The target was RNA pyrophosphohydrolase: MKPDAHKVLIYATWREQLLVFDEPDFPEIDLQVPGGTMEPGESPEAAALREFVEETGLAPPATLLPLATQDYHFTKDGRQICHRRHYFHAPLAGEQRKTWFNLEMTPDGGGSPIRFRFFWLALDEASCRLGYGMADSLGLLQAQGISPSP

The starting minibinder was: RRYKLTKKEKIELLEKKMKNFIKQIKAFLKLLEEAKGNTKKREELLEDFEDFVEYKIEQFEEMIEQLD

This is the structural model for those sequences.
Amino acid sequence: MKPDAHKVLIYATWREQLLVFDEPDFPEIDLQVPGGTMEPGESPEAAALREFVEETGLAPPATLLPLATQDYHFTKDGRQICHRRHYFHAPLAGEQRKTWFNLEMTPDGGGSPIRFRFFWLALDEASCRLGYGMADSLGLLQAQGISPSP
Amino acid sequence: RRYKLTKKEKIELLEKKMKNFIKQIKAFLKLLEEAKGNTKKREELLEDFEDFVEYKIEQFEEMIEQLD
Repeated sequence: MKPDAHKVLIYATWREQLLVFDEPDFPEIDLQVPGGTMEPGESPEAAALREFVEETGLAPPATLLPLATQDYHFTKDGRQICHRRHYFHAPLAGEQRKTWFNLEMTPDGGGSPIRFRFFWLALDEASCRLGYGMADSLGLLQAQGISPSP
Repeated sequence: RRYKLTKKEKIELLEKKMKNFIKQIKAFLKLLEEAKGNTKKREELLEDFEDFVEYKIEQFEEMIEQLD
């Protein structure tokens, strides 16, 4: 009913591909899209902009469109957890690198910084490979005819 | 449009990203120290660091061009 946290997730698209990332030092971690936890008092749109810039290291996108809000349920340590996920579409313009690296400097648990490796996947491939339910709203991009190209 | 930043806000964002870049450089140095004695891992980290720095400079140049 009331979510335990609000999360933002960003489907950034370029040349009909989706921006995803993995963690080269932790191959057991599934593929993800940029996102994170909303701060207290922060709108979903503000959180999406902040998390996108912080995680990817890219400039703020010129366009950020709300796409969907969906609850994501999972079990952690025997407890049922509900995250309310706010999905956004960010069509990117201009020339983008095929792959790049950024650092997560405040990993949970305090350890060493974590390397995030960013790259692009076709939407159908991303739909199969994304973990943690992060592909759940991709169908809305495809079904509505939203072009990933600017 | 979702956000239209003023010139002042763009400068503040640039300053924040530059300060964060310095922290990221320090974090890279920590990773290199932790990989002491592992030549292959250190080469990977240095290649990633070089790419990281090049891309950050490109992003800073883009942000500076957007001032005005």

All structures were predicted, and every binding outcome was computed from them rather than measured.

The first candidate carried F28Y in binder helix 1 and Y55F in helix 2. The starting design had no reliable placement, so its contacts were unknown. According to the prediction, the swaps made the binder better at holding the target, and this candidate became the parent for further swaps. Tyr28 lay against target Leu103 and Arg115, and Phe55 against target Gly57, Leu58, Arg97 and Trp100. Losing a hydroxyl may have suited that largely nonpolar patch, although neither swap was tested alone.

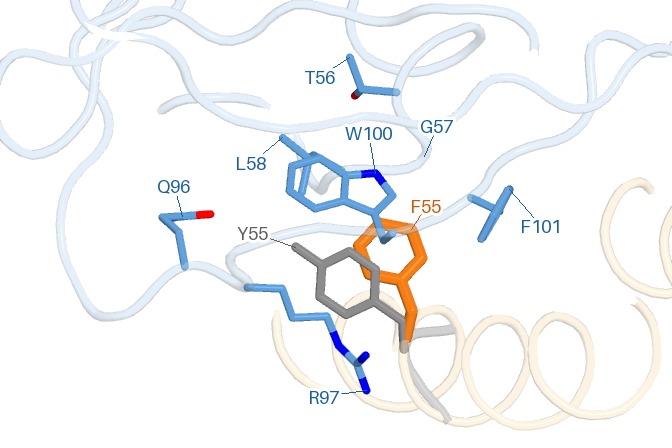
Y55F, with the old side chain gray, the new one orange, and target residues including Leu58, Arg97 and Trp100 blue. The close-ups each come from a single predicted structure, whose polar contacts are dashed; the discussion ignores those that don't recur across predictions.

Q59H and Q66I replaced two helix 2 glutamines that hydrogen-bonded to the target backbone at Ala59 and Pro60, respectively. This binder was predicted to bind far more loosely, and the parent stayed. It could not be placed reliably, suggesting that one or both amides helped anchor it to that target loop.

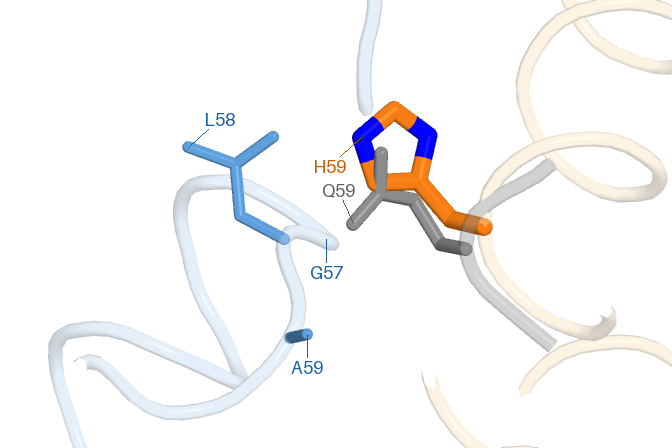
Q59H beside target Gly57, Leu58 and Ala59.

E44W, D48Y and Q66L altered helix 2, where both acids formed salt bridges with target Arg115 and binder Gln66 bonded to target Pro60. Relative to the parent, the modelled interaction was far weaker, and the swaps were dropped. No dependable binding position emerged, plausibly because polar links were removed at both ends of the helix.

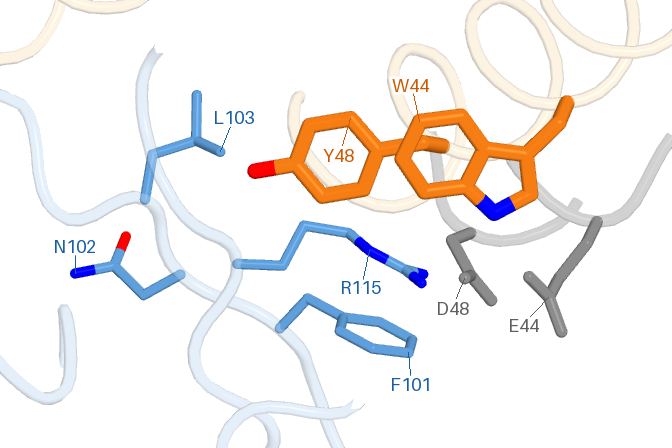
D48Y and E44W near target Phe101 and Arg115.

R1Y, K17S and Q24M came next. Arg1, in the binder's N-terminal loop, grazed target Leu64 and Leu65; in helix 1, Lys17 hydrogen-bonded to target Gly57, and Gln24 to target Asn102 and Leu103. The set was notable for leaving predicted binding about level, and was not kept. Tyr1 packed against target Leu65 and Pro66, perhaps offsetting the bonds that Ser17 and Met24 lacked.

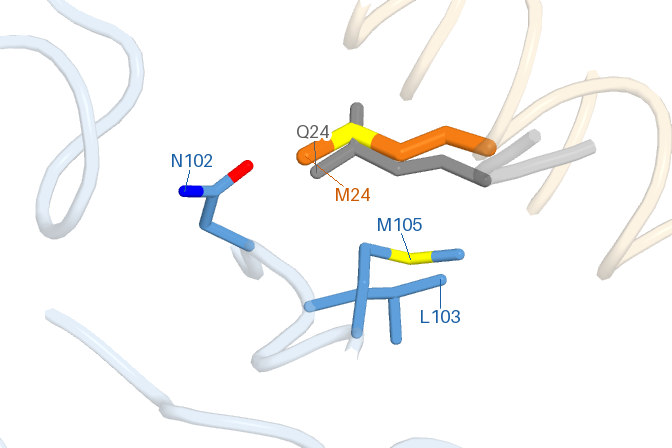
Q24M beside target Asn102, Leu103 and Met105.

Y3L, D48E and K56Q changed the loop and helix 2. Tyr3 had rested on target Glu45, Ala46 and Leu49, Asp48 on target Phe101 and Arg115, and Lys56 had bonded to target Asn102. Against the parent, predicted binding was far stronger, and all three swaps were carried forward. Glu48 and Gln56 kept the same partners, while Leu3 packed against target Pro61 and Leu64 and formed a backbone-to-backbone hydrogen bond with target Ala62. A better-seated loop or glutamate's longer reach could have contributed.

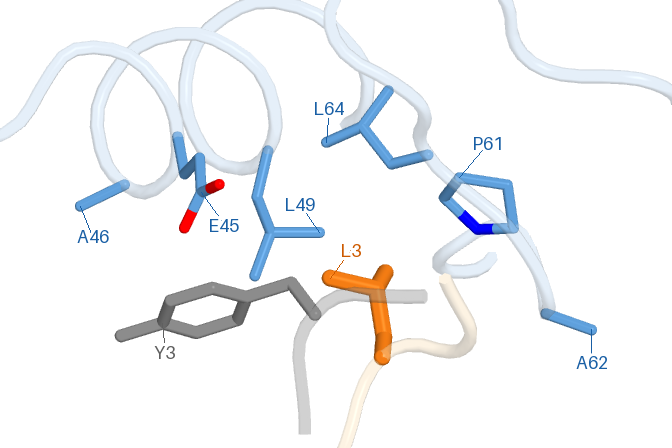
Y3L among target Leu49, Pro61, Ala62 and Leu64.

R2I, Y28F and F55L altered a peripheral loop arginine, the tyrosine on target Leu103 and the ring in the target's Trp100 patch. Given these swaps, the binder was expected to bind worse, so the parent stayed. Phe28 still met target Leu103, but Leu55 no longer reached target Gly57 and Leu58, suggesting an underfilled patch. The backbone bond to target Ala62 also disappeared.

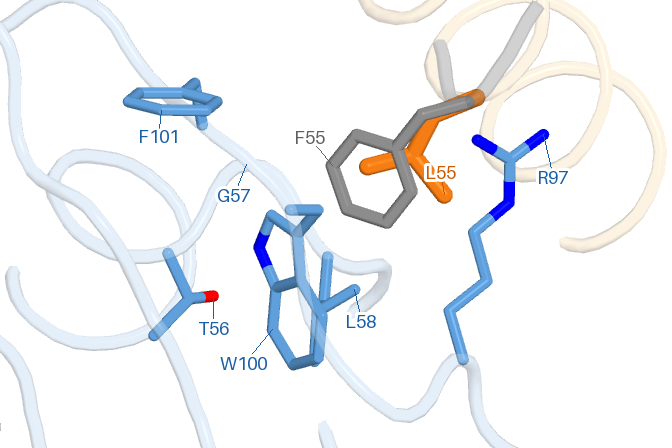
F55L near target Gly57, Leu58, Arg97 and Trp100.

Y28D, E48K, F55Y and E62Y changed helical residues touching target Leu103, Arg115, Trp100 and Ala59, respectively. The prediction made this binder far worse at holding the target, and it was discarded. It had no reliable placement. Likely liabilities included lysine facing arginine, aspartate facing leucine and the restored hydroxyl at binder position 55.

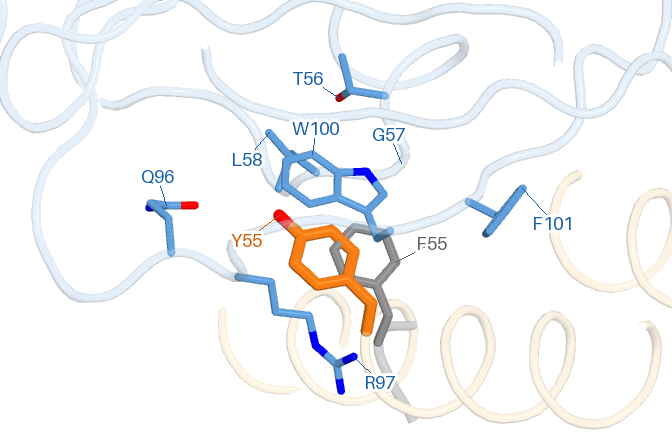
F55Y laid onto the parent's pose, near target Leu58, Arg97 and Trp100.

L45F, E48S, Q59A and E62D all lay in helix 2. Leu45 grazed target Arg115 and Glu48 paired with it, while Gln59 and Glu62 met the target loop around Ala59. This binder was modelled as binding far more loosely and was rejected. Phe45 gained packing on target Arg115, but Ser48 offered only a hydrogen bond for the salt bridge, and binder Ala59 lost glutamine's bond to the target backbone. Those losses probably outweighed the added packing.

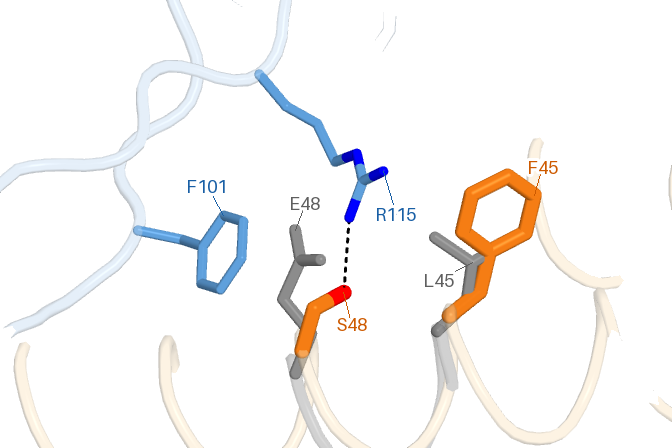
E48S and L45F beside target Phe101 and Arg115.

The next candidate combined L13V in helix 1 with K41N, D51R and Q56Y in helix 2. Leu13 touched target Pro60, Lys41 and Asp51 formed salt bridges with target Asp25 and Arg97, and Gln56 bonded to target Asn102. Relative to the parent, which stayed, the predicted interaction was neither stronger nor weaker. Val13 and Tyr56 preserved their contacts, while both salt bridges vanished and so appeared dispensable.

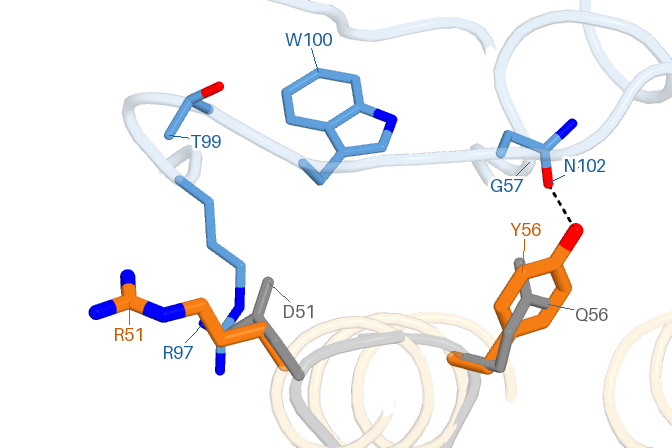
Q56Y and D51R near target Arg97, Trp100 and Asn102.

L3Q, N20F, F52L and E62S replaced the loop leucine on target Pro61 and Leu64, two lightly engaged helical residues, and the glutamate on target Ala59. The set stood out for greatly impairing predicted binding and was dropped. Phe20 gained packing on target Glu54 and Met105, but Gln3 only brushed target Glu45 and Ser62 had no steady partner. Disengagement from the target's Ala59 to Leu64 stretch may have been responsible.

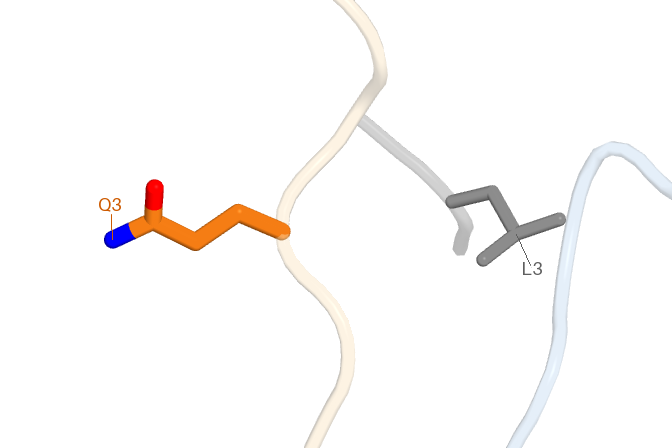
L3Q with the parent laid onto the new pose and no target residue close enough to draw.

R1N and R2S changed loop arginines that skimmed the target around Thr63, and D51E lengthened the acid paired with target Arg97. Candidate and parent were about equivalent in predicted binding, and the parent remained. Ser2 bonded to the backbone of target Leu64, while Glu51 lost the salt bridge. These effects were presumably small or offsetting.

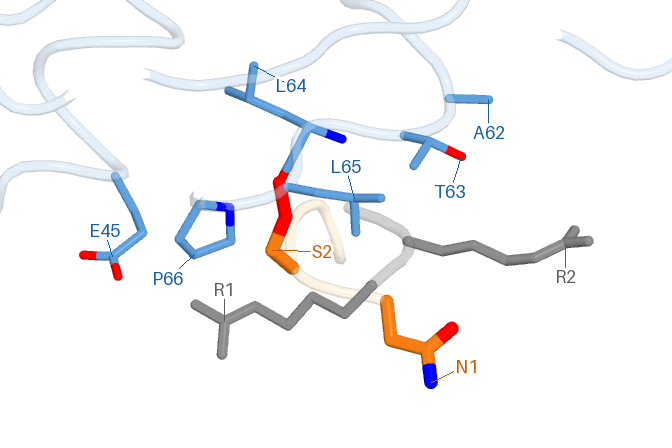
R1N and R2S near target Thr63, Leu64 and Leu65.

L3F, K41S and E54A replaced the loop leucine, the helix 2 lysine paired with target Asp25, and a glutamate grazing target Arg97. With them, the binder was expected to bind much as before, and they were not kept. Phe3 moved to target Glu45 without the backbone bond to target Ala62, and Ser41 made no steady contact. Leucine's particular loop arrangement therefore seemed nonessential.

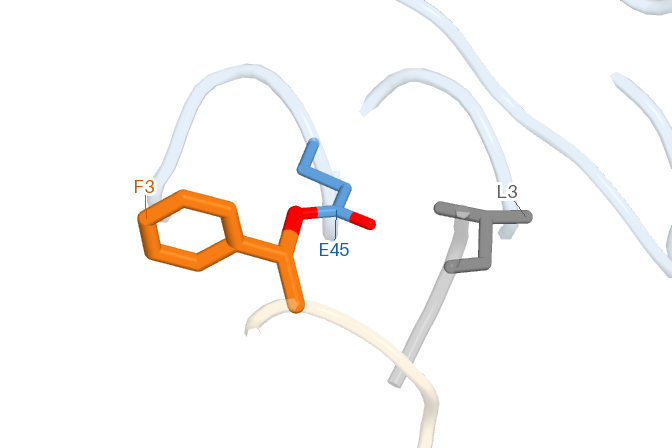
L3F beside target Glu45, with the parent laid onto the new pose.

R2L, K23E, Q24E and Q59N changed two marginal residues and two glutamines bonded to the target backbone at Leu103 and Ala59. The computed interaction was weaker than the parent's, and the candidate was set aside. Glu24 kept its packing but lost its bond, possibly because a carboxylate cannot donate one. The shorter Asn59 bonded to target Gly57 instead.

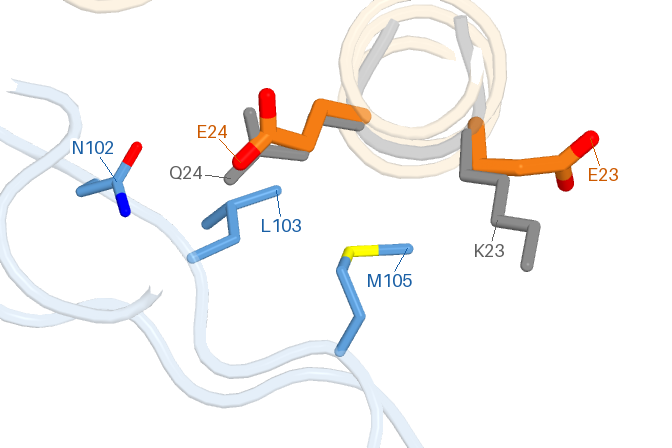
Q24E and K23E near target Asn102, Leu103 and Met105.

K17F and D51E replaced the helix 1 lysine bonded to target Gly57 and the aspartate paired with target Arg97. The pair was of interest for scarcely moving predicted binding, and the parent stayed. Phe17 lay against target Val53 and Gly57, while Glu51 only grazed target Arg97. Nonpolar packing may have compensated for the lost polar links.

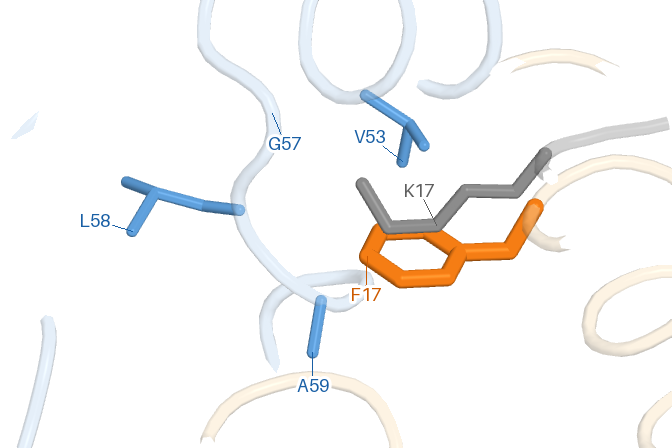
K17F beside target Val53 and Gly57.

R1Q, N20D and K41L affected the loop and both helices. Arg1 skimmed target Thr63 to Leu65, Asn20 skimmed target Met105, and Lys41 lay near target Asp25 and Arg115. Given these swaps, the binder was predicted to bind about the same, and none was retained. Gln1 and Asp20 stayed marginal, and Leu41 had no steady partner. Lysine's attraction to the aspartate may have been cancelled by repulsion from the arginine.

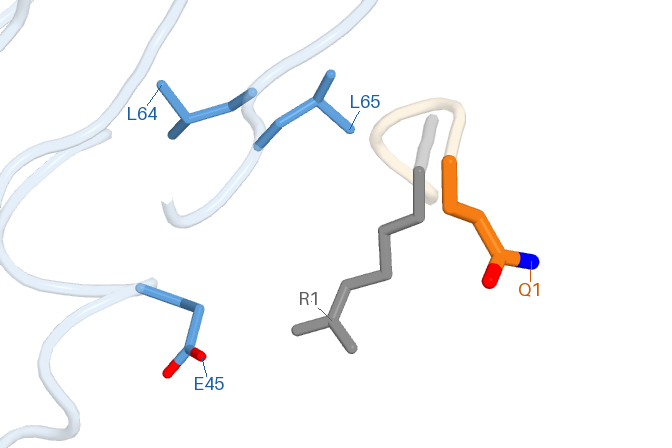
R1Q near target Glu45, Leu64 and Leu65.

K17W, K23F and F55M replaced helix 1 lysines at target Gly57 and Met105, along with the ring in the target's Trp100 patch. The combination merited attention for impairing modelled binding and was rejected. Trp17 and Phe23 added packing on target Val53 and Met105, but Met55, like leucine earlier, missed target Gly57 and Leu58. That gap was a plausible cause.

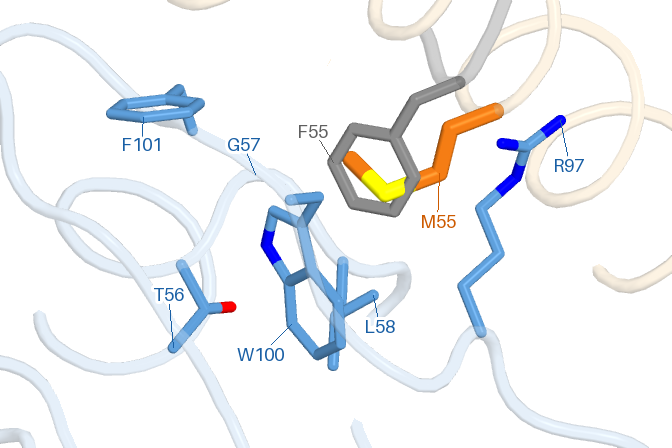
F55M near target Gly57, Leu58, Arg97 and Trp100.

L13M, K17F, Q24K and L31M ran along helix 1, where the old residues' partners included target Pro60, Gly57, Leu103 and Arg115, respectively. Against the parent, predicted binding was stronger, and this candidate replaced it. Met13 spanned target Leu49, Val53 and Pro60, Phe17 covered target Val53 and Gly57, and Met31 reached target Leu103 and Arg115. Lys24 bonded to target Asn102 while packing on Leu103 and Met105. Broader nonpolar coverage probably helped, though K17F had brought no gain alongside D51E.

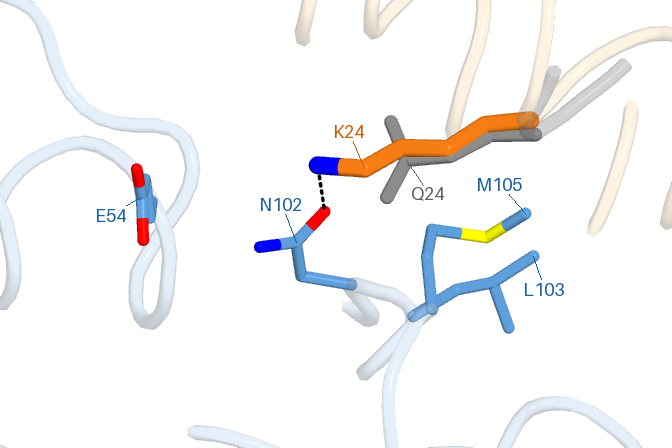
Q24K among target Glu54, Asn102, Leu103 and Met105.

L3Y, L45K, D51L and F55W changed the loop and helix 2. Leu3 met target Leu49 and Ala62, Leu45 grazed target Arg115, Asp51 paired with target Arg97, and Phe55 filled its patch. According to the prediction, the binder became worse at holding the target, so the parent stayed. Trp55 kept phenylalanine's partners and added target Thr56, so its contacts did not explain the decline. Lys45 brought like charge near target Arg115, and Tyr3 lost the backbone bond; either may have contributed.

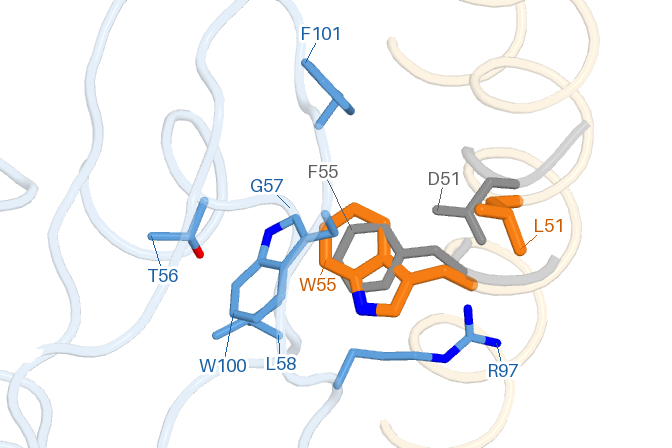
F55W and D51L near target Thr56, Arg97 and Trp100.

L5Y, K16F, Y28F and L45H spanned the loop and both helices. Leu5 touched target Leu49, Lys16 formed a salt bridge with target Glu54, Tyr28 touched target Leu103, and Leu45 grazed target Arg115. This binder was predicted to bind far more loosely and was discarded. Tyr5 added a bond to the backbone of target Pro61, Phe28 kept its partner, and His45 had none. Phe16 traded the salt bridge for packing on target Val53 and Glu54, a possible cost alongside packing lost by binder Leu3, Met31 and Glu62.

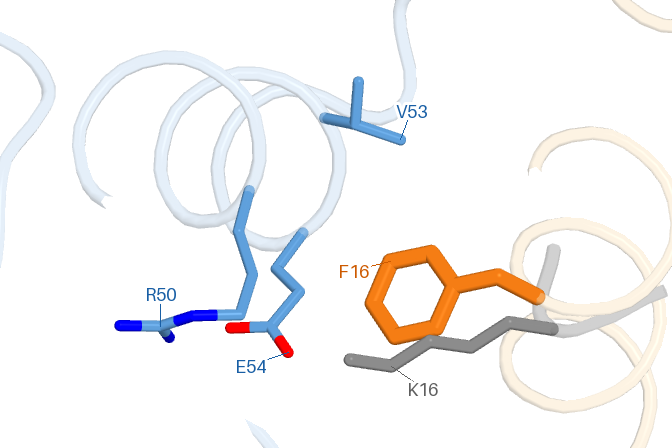
K16F beside target Arg50, Val53 and Glu54.

The best design carried Y3L, L13M, K17F, Q24K, F28Y, L31M, D48E, Y55F and K56Q. It had a confidently modelled interface and was predicted to bind far better than the start: RRLKLTKKEKIEMLEKFMKNFIKKIKAYLKMLEEAKGNTKKREELLEEFEDFVEFQIEQFEEMIEQLD

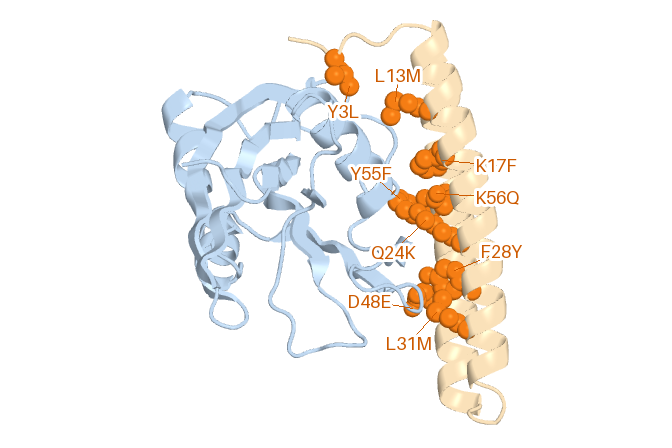
The final complex, with the target pale blue, the binder pale orange and side chains differing from the start as orange spheres.

Because swaps always came in groups, preferences at single positions remained inferences. On binder helix 2, the predictions favored phenylalanine at 55 against target Gly57, Leu58, Arg97 and Trp100, an acid at 48 facing target Arg115, and glutamines at 59 and 66 bonding to the target's loop backbone. On helix 1, they favored nonpolar side chains at 13, 17 and 31 over target Val53 and Leu103, tyrosine at 28, lysine at 16 opposite target Glu54, and a long hydrogen-bond donor at 24. Leucine suited binder position 3, with phenylalanine tolerated, while positions 1, 41 and 51 were permissive. The predictions disfavored candidates that replaced binder Phe55 or Tyr28, gave up the polar links at binder positions 16, 48, 59 or 66, or added positive charge beside target Arg115, even when they gained packing elsewhere.